Side-chain substitutions in a minibinder against a flavin reductase-like protein

The surface we were looking at was a stretch of beta strands, bordered by loops and by a helix near the start of the chain. It belonged to our target, a flavin reductase-like domain-containing protein, and across it lay the two helices of a 70-residue minibinder.

Here was the target sequence: MVGSFASGLTVVTATTPEGPVGVTCQSFASVSLDPPLVLVVLARSSRAWPRVREAGRFCVNVLAEHQQELSTRMASRGVDKFAGVGWTASPATGAPRLDGAVAHVDCAIDAVHEAGDHDVVVGRVLALAEGPGGADAPPLLFHRGAYRRLG

And here was the starting binder: SSEEEEEEEEAYLRKRAEEVLETMDILEAYLKKLAKEDDPKAKYLRKLVERAYNQFRAAYEALMAMLAAL

The two are predicted to dock like this:
């Protein structure tokens, strides 16, 4: 199975009065079950992150292995990131839940801490949604620490 | 697998490992800052950040093991 190591590729999305915003995040971790908390590390140079921060609520879209193009698109600048991208608004946050993702983690910002040229962001989980075919379970990436071998 | 597929996989894994290592460096620096604070909120936050750090460290070790197996 090629690309079985799909760890850490997420897109953080939010809805603003000017429309949807998003940014690729490769630093997502589940850090508490009770209360349900997640952590992401976002570059302070990101154009999207200040918009997400102002919105106060966001969705972490845990990407599937085949979504590398979406990941690249959401990391880029100078493009209409959401043109041709399928999504539905989260009932919990209004943030875009991107089609095809393995999981959607809807969050309210709990804390933002400056760490040099990045911010450490703690999100409180408001809702979870699974992508296609899954059971109702929390995201599996860094919380479980498991990665698959190739071959 | 073909030599081209193996080279692409190696490049991908190295890029992931570099990004994970960068995240670990950021979190480690932040943990040092939190260690200088003695209030209960800072101690609690330090535990959350340590949990995240350990997950990224495990991810880094797994990526390096995959690279060594190529």
């Amino acid at each position: 199975m090629v690309g079985s190591f799909a760890s850490g590729l997420t897109v953080v999305t939010a809805t603003t009065p000017e429309g949807p915003v998003g940014v690729t995040c490769q630093s997502f971790a589940s850090v508490s079950l009770d209360p349900p908390l997640v952590l992401v590390v976002l570059a302070r140079s990101s154009r999207a992150w200040p918009r997400v921060r102002e919105a106060g609520r966001f969705c972490v879209n845990v990407l599937a292995e085949h979504q590398q193009e979406l990941s690249t698109r959401m990391a880029s600048r100078g493009v209409d990131k959401f043109a041709g991208v399928g999504w539905t608004a989260s009932p919990a946050t209004g943030a875009p839940r991107l089609d095809g993702a393995v999981a959607h983690v809807d969050c309210a910002i709990d804390a933002v801490h400056e760490a040099g040229d990045h911010d450490v962001v703690v999100g409180r989980v408001l809702a979870l949604a699974e992508g296609p075919g899954g059971a109702d379970a929390p995201p599996l990436l860094f919380h479980r620490g498991a990665y698959r071998r190739l071959g | 697998s073909s030599e081209e597929e193996e080279e692409e996989e190696e490049a991908y894994l190295r890029k992931r490992a570099e990004e994970v290592l960068e995240t670990m460096d950021i979190l480690e620096a932040y943990l040092k800052k939190l260690a200088k604070e003695d209030d209960p909120k800072a101690k609690y936050l330090r535990k959350l950040v340590e949990r995240a750090y350990n997950q990224f460290r495990a991810a880094y070790e797994a990526l390096m093991a995959m690279l060594a197996a190529l």

All the structures and binding effects were computed, and it would take experiments to confirm them.

At the outset, the binder's first helix ran past target Gln26, Ser27, Val41, His118 and His113. Its second helix followed target residues 27 to 31, covered Leu37 and Leu39, and reached Phe5. A script chose the substitutions and made each mutant from the running best, which at first was the starting design.

1. We began with Leu27Ile and Phe56Tyr. Binder Leu27 only grazed target Leu39, Val41 and Val120, while binder Phe56 rested against target Ser27, Phe28 and Ala29. Predicted binding was much weaker. The mutant could not be placed reliably on the target, so there were no new contacts to read. Tyrosine's hydroxyl may have been hard to bury, but the branching of isoleucine could also have mattered.

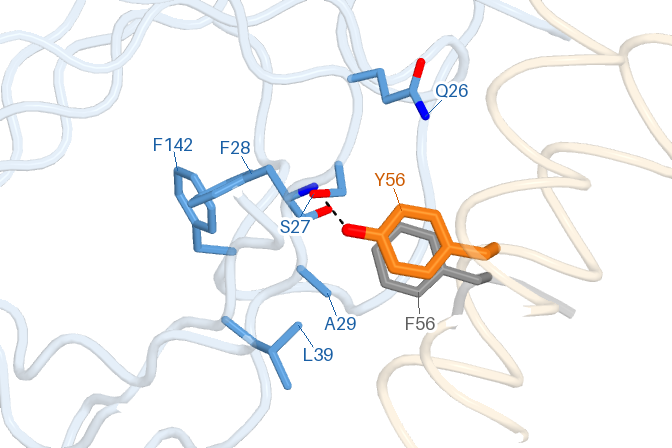
Phe56Tyr is shown beside target Ser27, Phe28 and Ala29, with the old side chain in gray, the new one in orange and target residues in blue. Only one of the repeated predictions is pictured each time, with dashes for its possible hydrogen bonds; some don't hold up in repeat predictions, and the text doesn't count them.

2. Next came Ala59Tyr and Leu63Phe, both in the second helix. Ala59 had no steady partner, and Leu63 leaned on target Phe5. Predicted binding was essentially unchanged, and we stayed with the starting design. Both new rings met Phe5, while binder Arg51 and Gln55 gained packing against target Val31 and Ala29, respectively. Additional contacts, in other words, did not guarantee a better prediction.

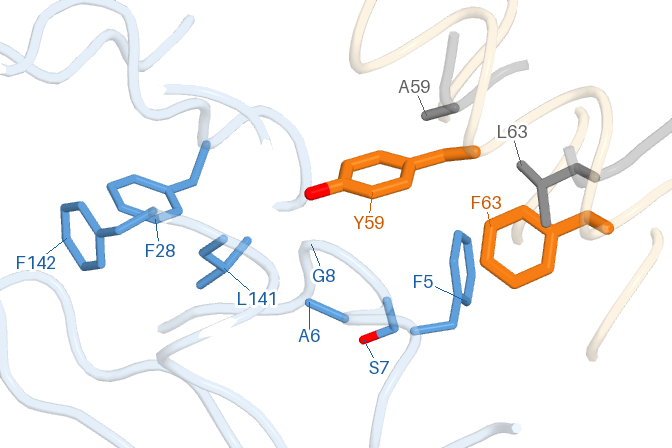
Ala59Tyr and Leu63Phe appear with target Phe5, Ala6, Ser7 and their neighbours.

3. Tyr30Trp enlarged a ring in the first helix. The tyrosine had hydrogen-bonded to target His113 and lain against His113, Ala115 and Val120. Predicted affinity fell, and the binder's position became uncertain. Because this substitution came alone, we could assign the loss to it, perhaps because the indole was too bulky for the site.

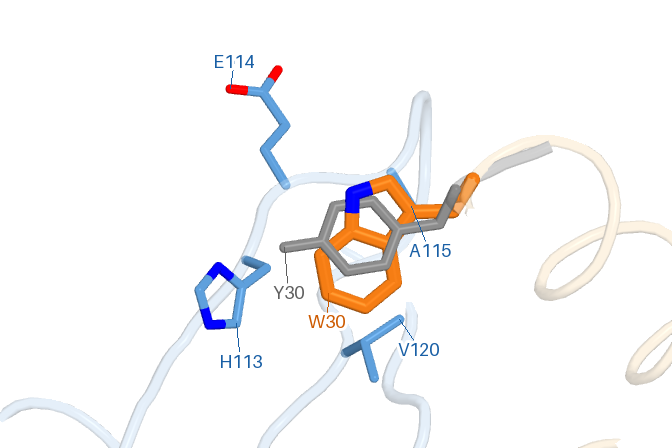
Tyr30Trp is drawn with target His113, Glu114, Ala115 and Val120.

4. This mutant combined Glu19Ile with Ala52Val. Glu19, in the first helix, touched target Gln26, and Ala52, in the second, sat against target Leu39. The result was a steep fall in predicted affinity. No dependable arrangement of the complex emerged. An alanine already in contact may leave little room for a branched replacement, although the change at position 19 could have contributed.

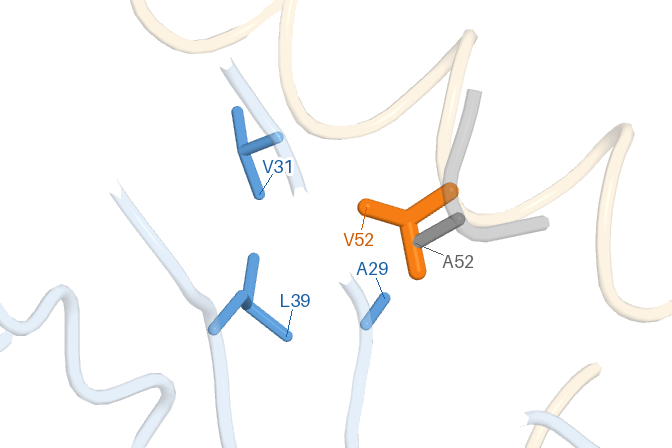
Ala52Val is shown near target Ala29, Val31 and Leu39.

5. Here Leu45Met was paired with Phe56Tyr, both in the second helix. Leu45 contacted target His113, and Phe56 covered target Ser27 through Ala29. Predicted binding was reduced, with no trustworthy placement of the binder. Both mutants carrying Tyr56 had now lost ground, which cast suspicion on its hydroxyl without isolating it.

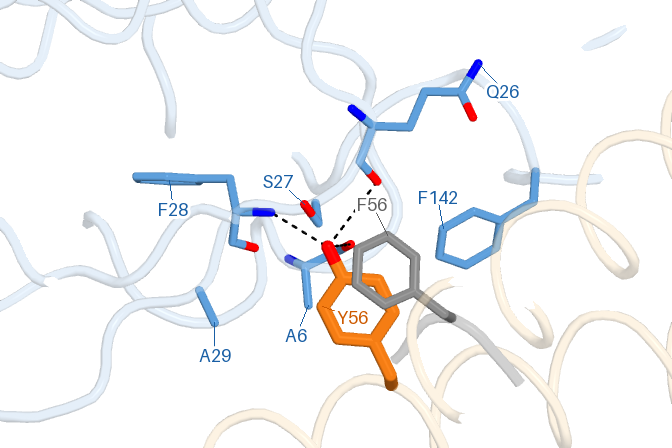
Phe56Tyr appears among target Ala6, Ser27, Phe28, Ala29 and Phe142.

6. Tyr12Leu and Lys15Phe altered the early part of the first helix. Tyr12 brushed target Phe5, Leu9 and Gln68, and Lys15 had no regular contact. Predicted binding was stronger, and this mutant became the running best. Yet neither new residue held steadily to the target, and binder Tyr30 lost its packing against target Val120. The contacts did not explain the gain.

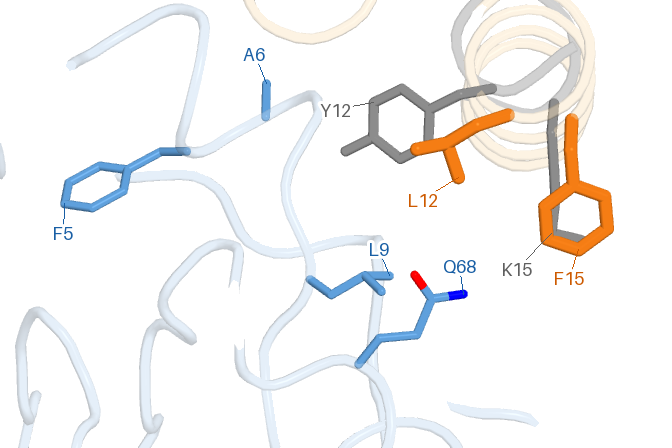
Tyr12Leu and Lys15Phe are drawn with target Phe5, Ala6, Leu9 and Gln68.

7. On that background, Phe56Gly removed the side chain that lay against target Ala6, Ser27, Phe28 and Ala29. Predicted affinity fell sharply, and the binder no longer had a well-defined position. The likely reading was that the ring anchored the interface, though glycine's flexibility might also have loosened the second helix.

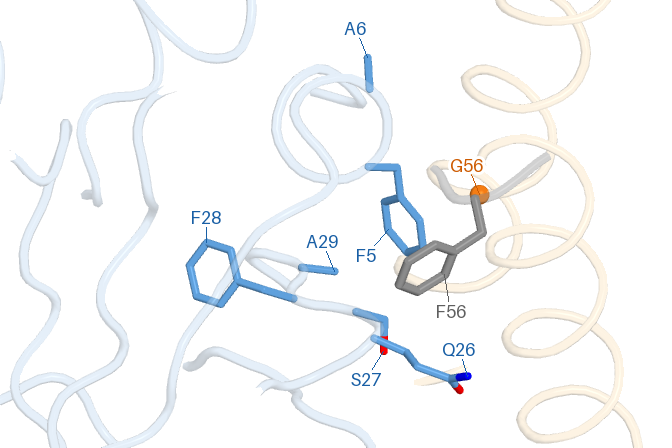
Phe56Gly is shown with target Ala6, Ser27, Phe28 and Ala29.

8. Gln55Tyr and Leu63His followed in the same helix. Gln55 hydrogen-bonded to the backbone of target Ser30, while Leu63 by now had no consistent partner. Predicted binding was greatly reduced. The complex was too uncertain for us to assign contacts. Tyrosine probably could not reproduce the geometry of glutamine's bond, but we could not separate that from the effect of the more polar residue at 63.

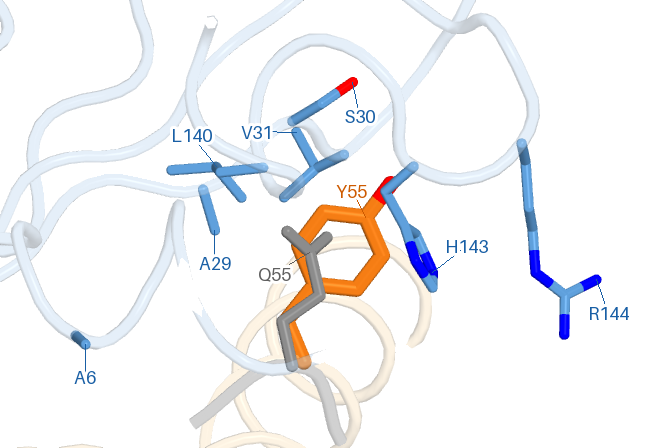
Gln55Tyr appears near target Ala29, Ser30, Val31 and Arg144.

9. Leu27Phe and Arg51Thr changed one residue in each helix. Leu27 lightly touched target Leu39, Val41 and Val120, and Arg51 lay along target Val31 and hydrogen-bonded to its backbone. This pair gave weaker predicted binding and no reliable binding geometry. Threonine was presumably too short to make the arginine's bond, and phenylalanine may have crowded the strands.

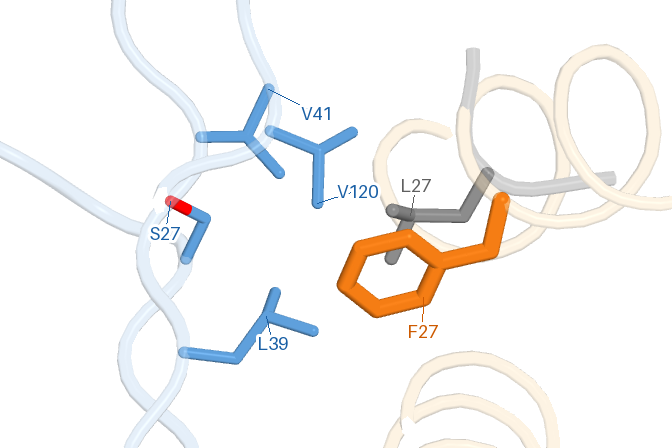
Leu27Phe is drawn with target Ser27, Leu39, Val41 and Val120.

10. Then came Val20Phe with Ala52Ile. Val20, in the first helix, made no lasting contact, and Ala52 faced target Leu39. Predicted binding was far weaker, and where the binder sat was again unclear. Both larger, branched residues at 52 had now accompanied large losses. That suggested a tight space, although neither had been tested alone.

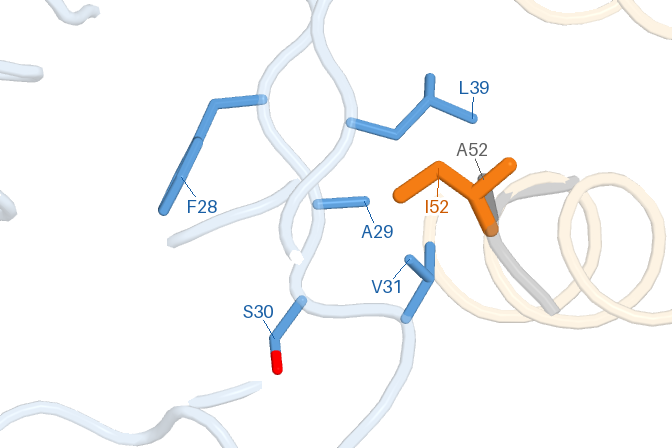
Ala52Ile, laid onto the earlier design's pose, is shown with target Ala29, Val31 and Leu39.

11. Ala58Trp put a large ring at a second-helix position that did not steadily touch the target. Predicted affinity fell. The tryptophan found no steady partner either, so the contacts offered no reason for the loss. An exposed hydrophobic ring may simply have brought a cost with nothing in return.

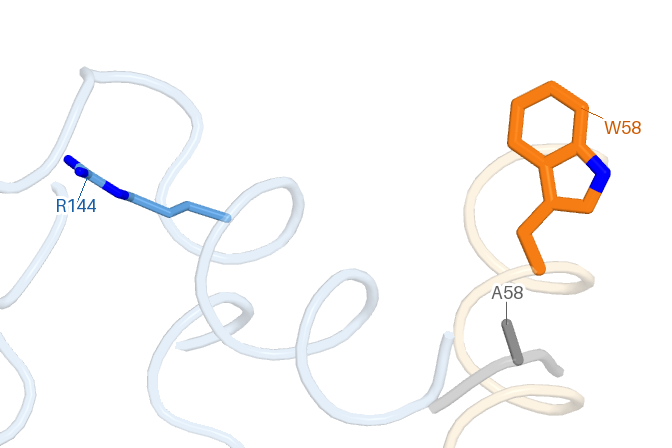
Ala58Trp appears with target Arg144.

12. Tyr30Gln and Ala59Gln brought a glutamine to each helix. Tyr30 rested on target His113 and Ala115, and Ala59 just reached target Ser7. Predicted affinity rose, and both substitutions entered the running best. Gln59 hydrogen-bonded to Ser7, whereas Gln30 only skimmed target His113, Glu114 and Ala115. The new bond was a plausible source of the gain, but so was the removal of a bulky ring at 30.

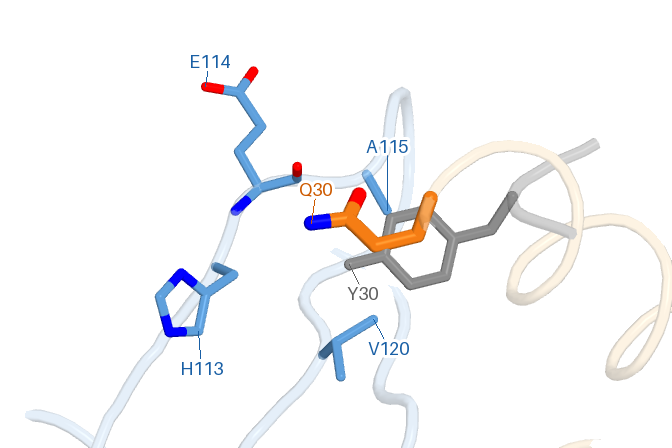
Tyr30Gln is shown beside target His113, Glu114, Ala115 and Val120.

13. The next pair was Glu22Tyr and Leu45Ile. Glu22, in the first helix, made glancing contact with target His118, and Leu45 sat against target His113. Predicted binding was reduced. Even so, Tyr22 lay against His118, Ile45 kept His113, and binder Gln30 and Leu34 gained contacts with target Ala115 and His113, respectively. Those contacts left the loss unexplained, although isoleucine's poorer fit to a helix was one possibility.

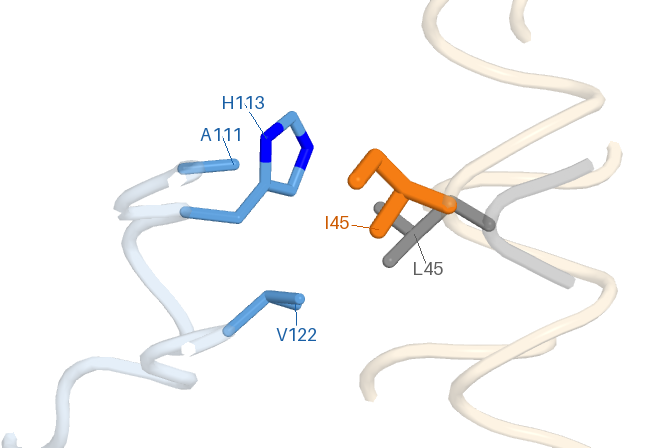
Leu45Ile is drawn with target Ala111, His113 and Val122.

14. Ala62Ile and Ala69Tyr enlarged two residues toward the end of the second helix, neither in regular contact with the target. The mutant had weaker predicted binding. Neither replacement engaged the target, so the cause was not visible in the contacts. As at position 58, added bulk had found nothing to hold.

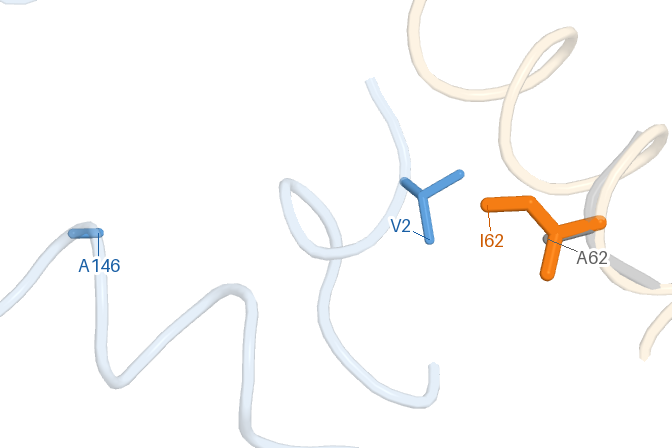
Ala62Ile appears with target Val2 and Ala146.

15. Gln30Leu replaced the glutamine that skimmed target His113, Glu114 and Ala115. Predicted binding was improved, giving us a new running best. Leu30 settled against target His113 and Val120, and farther away binder Glu9 met target Val2 and binder Leu12 met target Ala6. This time the credit belonged to a single substitution. A medium-sized hydrophobic side chain seemed to suit the patch, offering better packing than glutamine without the bulk of tryptophan.

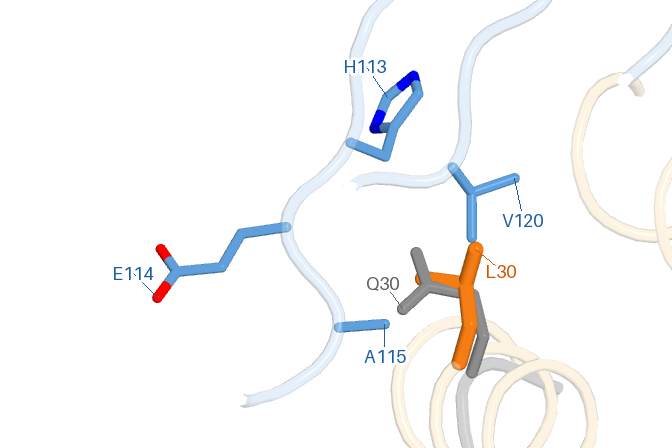
Gln30Leu is shown with target His113, Glu114, Ala115 and Val120.

16. Arg16Met and Arg51Phe replaced an arginine in each helix. Arg16 touched target Gly8 and hydrogen-bonded to the backbone of target Gln26, while Arg51 lay on target Val31 and bonded to its backbone. Predicted affinity fell a long way. Met16 now met target Phe5 and Phe51 stayed on Val31, but both backbone bonds were gone and the binder shifted. The contacts of binder Glu9 and Leu12 also vanished, as did a bond from binder Glu19 to target Gln26. One or both arginines had probably helped hold the helices in register.

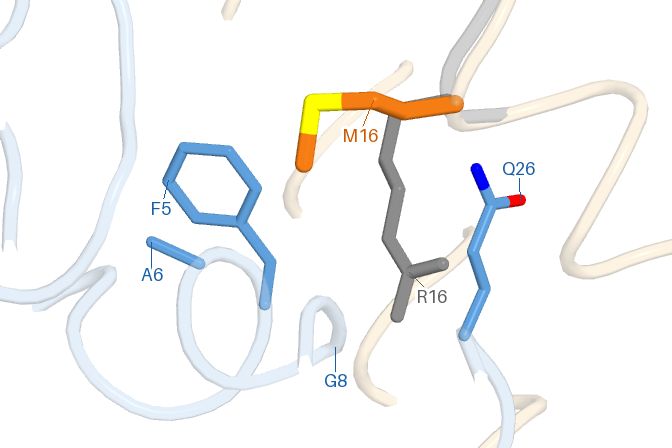
Arg16Met is drawn with target Phe5, Ala6, Gly8 and Gln26.

17. Glu19Gly arrived together with Leu45Met. Glu19 both touched and hydrogen-bonded to target Gln26, and Leu45 contacted target His113. Predicted binding was stronger, and the running best took on both. Met45 kept His113 and also reached target Val122. Gly19 hardly touched Gln26, but binder Phe15 now rested against it, while binder Arg16 lost its bond there and binder Leu12 lost target Ala6. Flexible methionine may have filled its site better, and glycine may have made room for Phe15. The result also pointed further toward Tyr56 as the trouble in mutant 5.

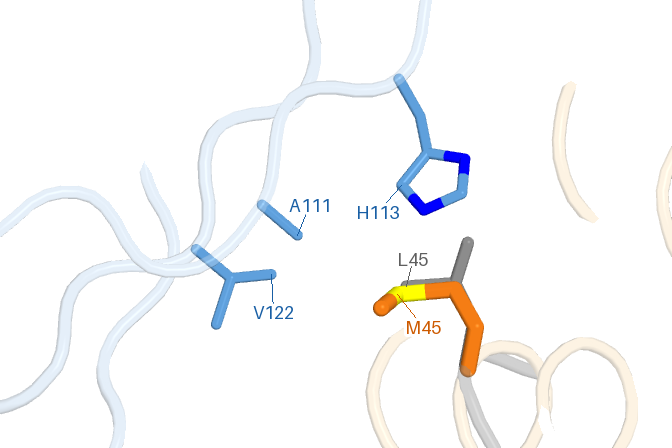
Leu45Met appears beside target Ala111, His113 and Val122.

18. Leu12Tyr restored an original residue, alongside Lys47Arg in the second helix. Leu12 grazed target Gln68, and Lys47 had no steady partner. Predicted affinity stayed about level, so the running best stood. Tyr12 made fuller contact with Gln68, and Arg47 remained unengaged. This hinted that Phe15 had mattered more than Leu12 in mutant 6, though the background had since changed.

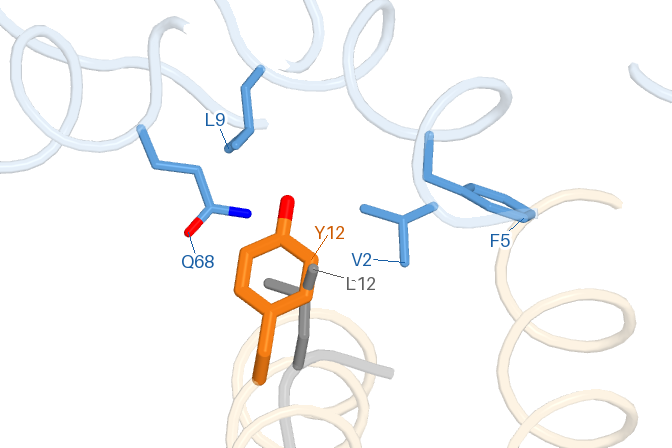
Leu12Tyr is shown with target Val2, Phe5, Leu9 and Gln68.

The best design overall was mutant 17, which carried Tyr12Leu, Lys15Phe, Glu19Gly, Tyr30Leu, Leu45Met and Ala59Gln. Its predicted binding was far stronger than that of the starting design, and its interface was modelled with confidence.

This was its sequence: SSEEEEEEEEALLRFRAEGVLETMDILEALLKKLAKEDDPKAKYMRKLVERAYNQFRAQYEALMAMLAAL

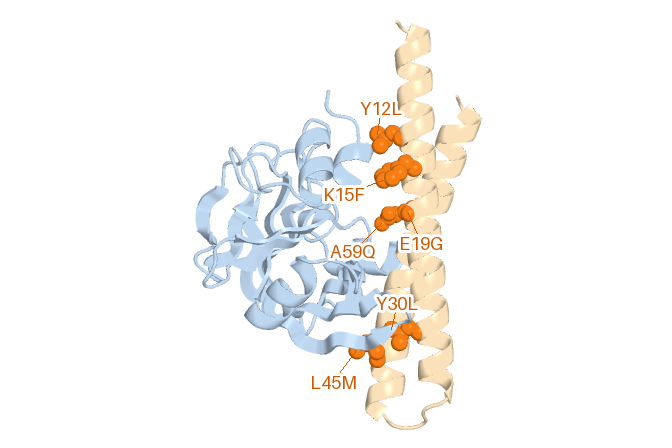
The whole final complex is shown with the target in pale blue, the binder in pale orange and the side chains that differ from the start as orange spheres.

So what did this target want from a binder? The predictions favored a closely fitted hydrophobic face over its strands. On the second helix, that meant phenylalanine at 56 against target Ser27, Phe28 and Ala29, a small alanine at 52 against Leu39, and a flexible methionine at 45 against His113 and Val122. On the first helix, it meant medium-sized leucines at 27 and 30, both against target Val120, with Leu30 also on His113. Binder Thr23, Ile26, Leu48 and Met66 added packing, and Lys33 bonded to the backbone of target Glu114, but these positions were never varied.

Around that face, the predictions favored keeping long polar side chains at 51 and 55, where arginine and glutamine bonded to the backbone of target Val31 and Ser30. They also favored a design with binder Arg16 against target Gly8 and Leu9, and with Phe15 against target Gln26 next to a glycine at 19. Most of these preferences rested on paired substitutions and were therefore less certain, and the bond from binder Gln59 to target Ser7 was not among the final contacts.

The changes to avoid, by the same predictions, were removing the ring at 56 or placing tryptophan at 30, and probably also tyrosine at 56, branched residues at 52 and replacements that gave up the backbone bonds at 51 and 55. Large hydrophobic residues at 58, 62 and 69 found no partner and came with weaker predicted binding. On this surface, the predictions favored side chains that fitted the available space over those that merely added bulk.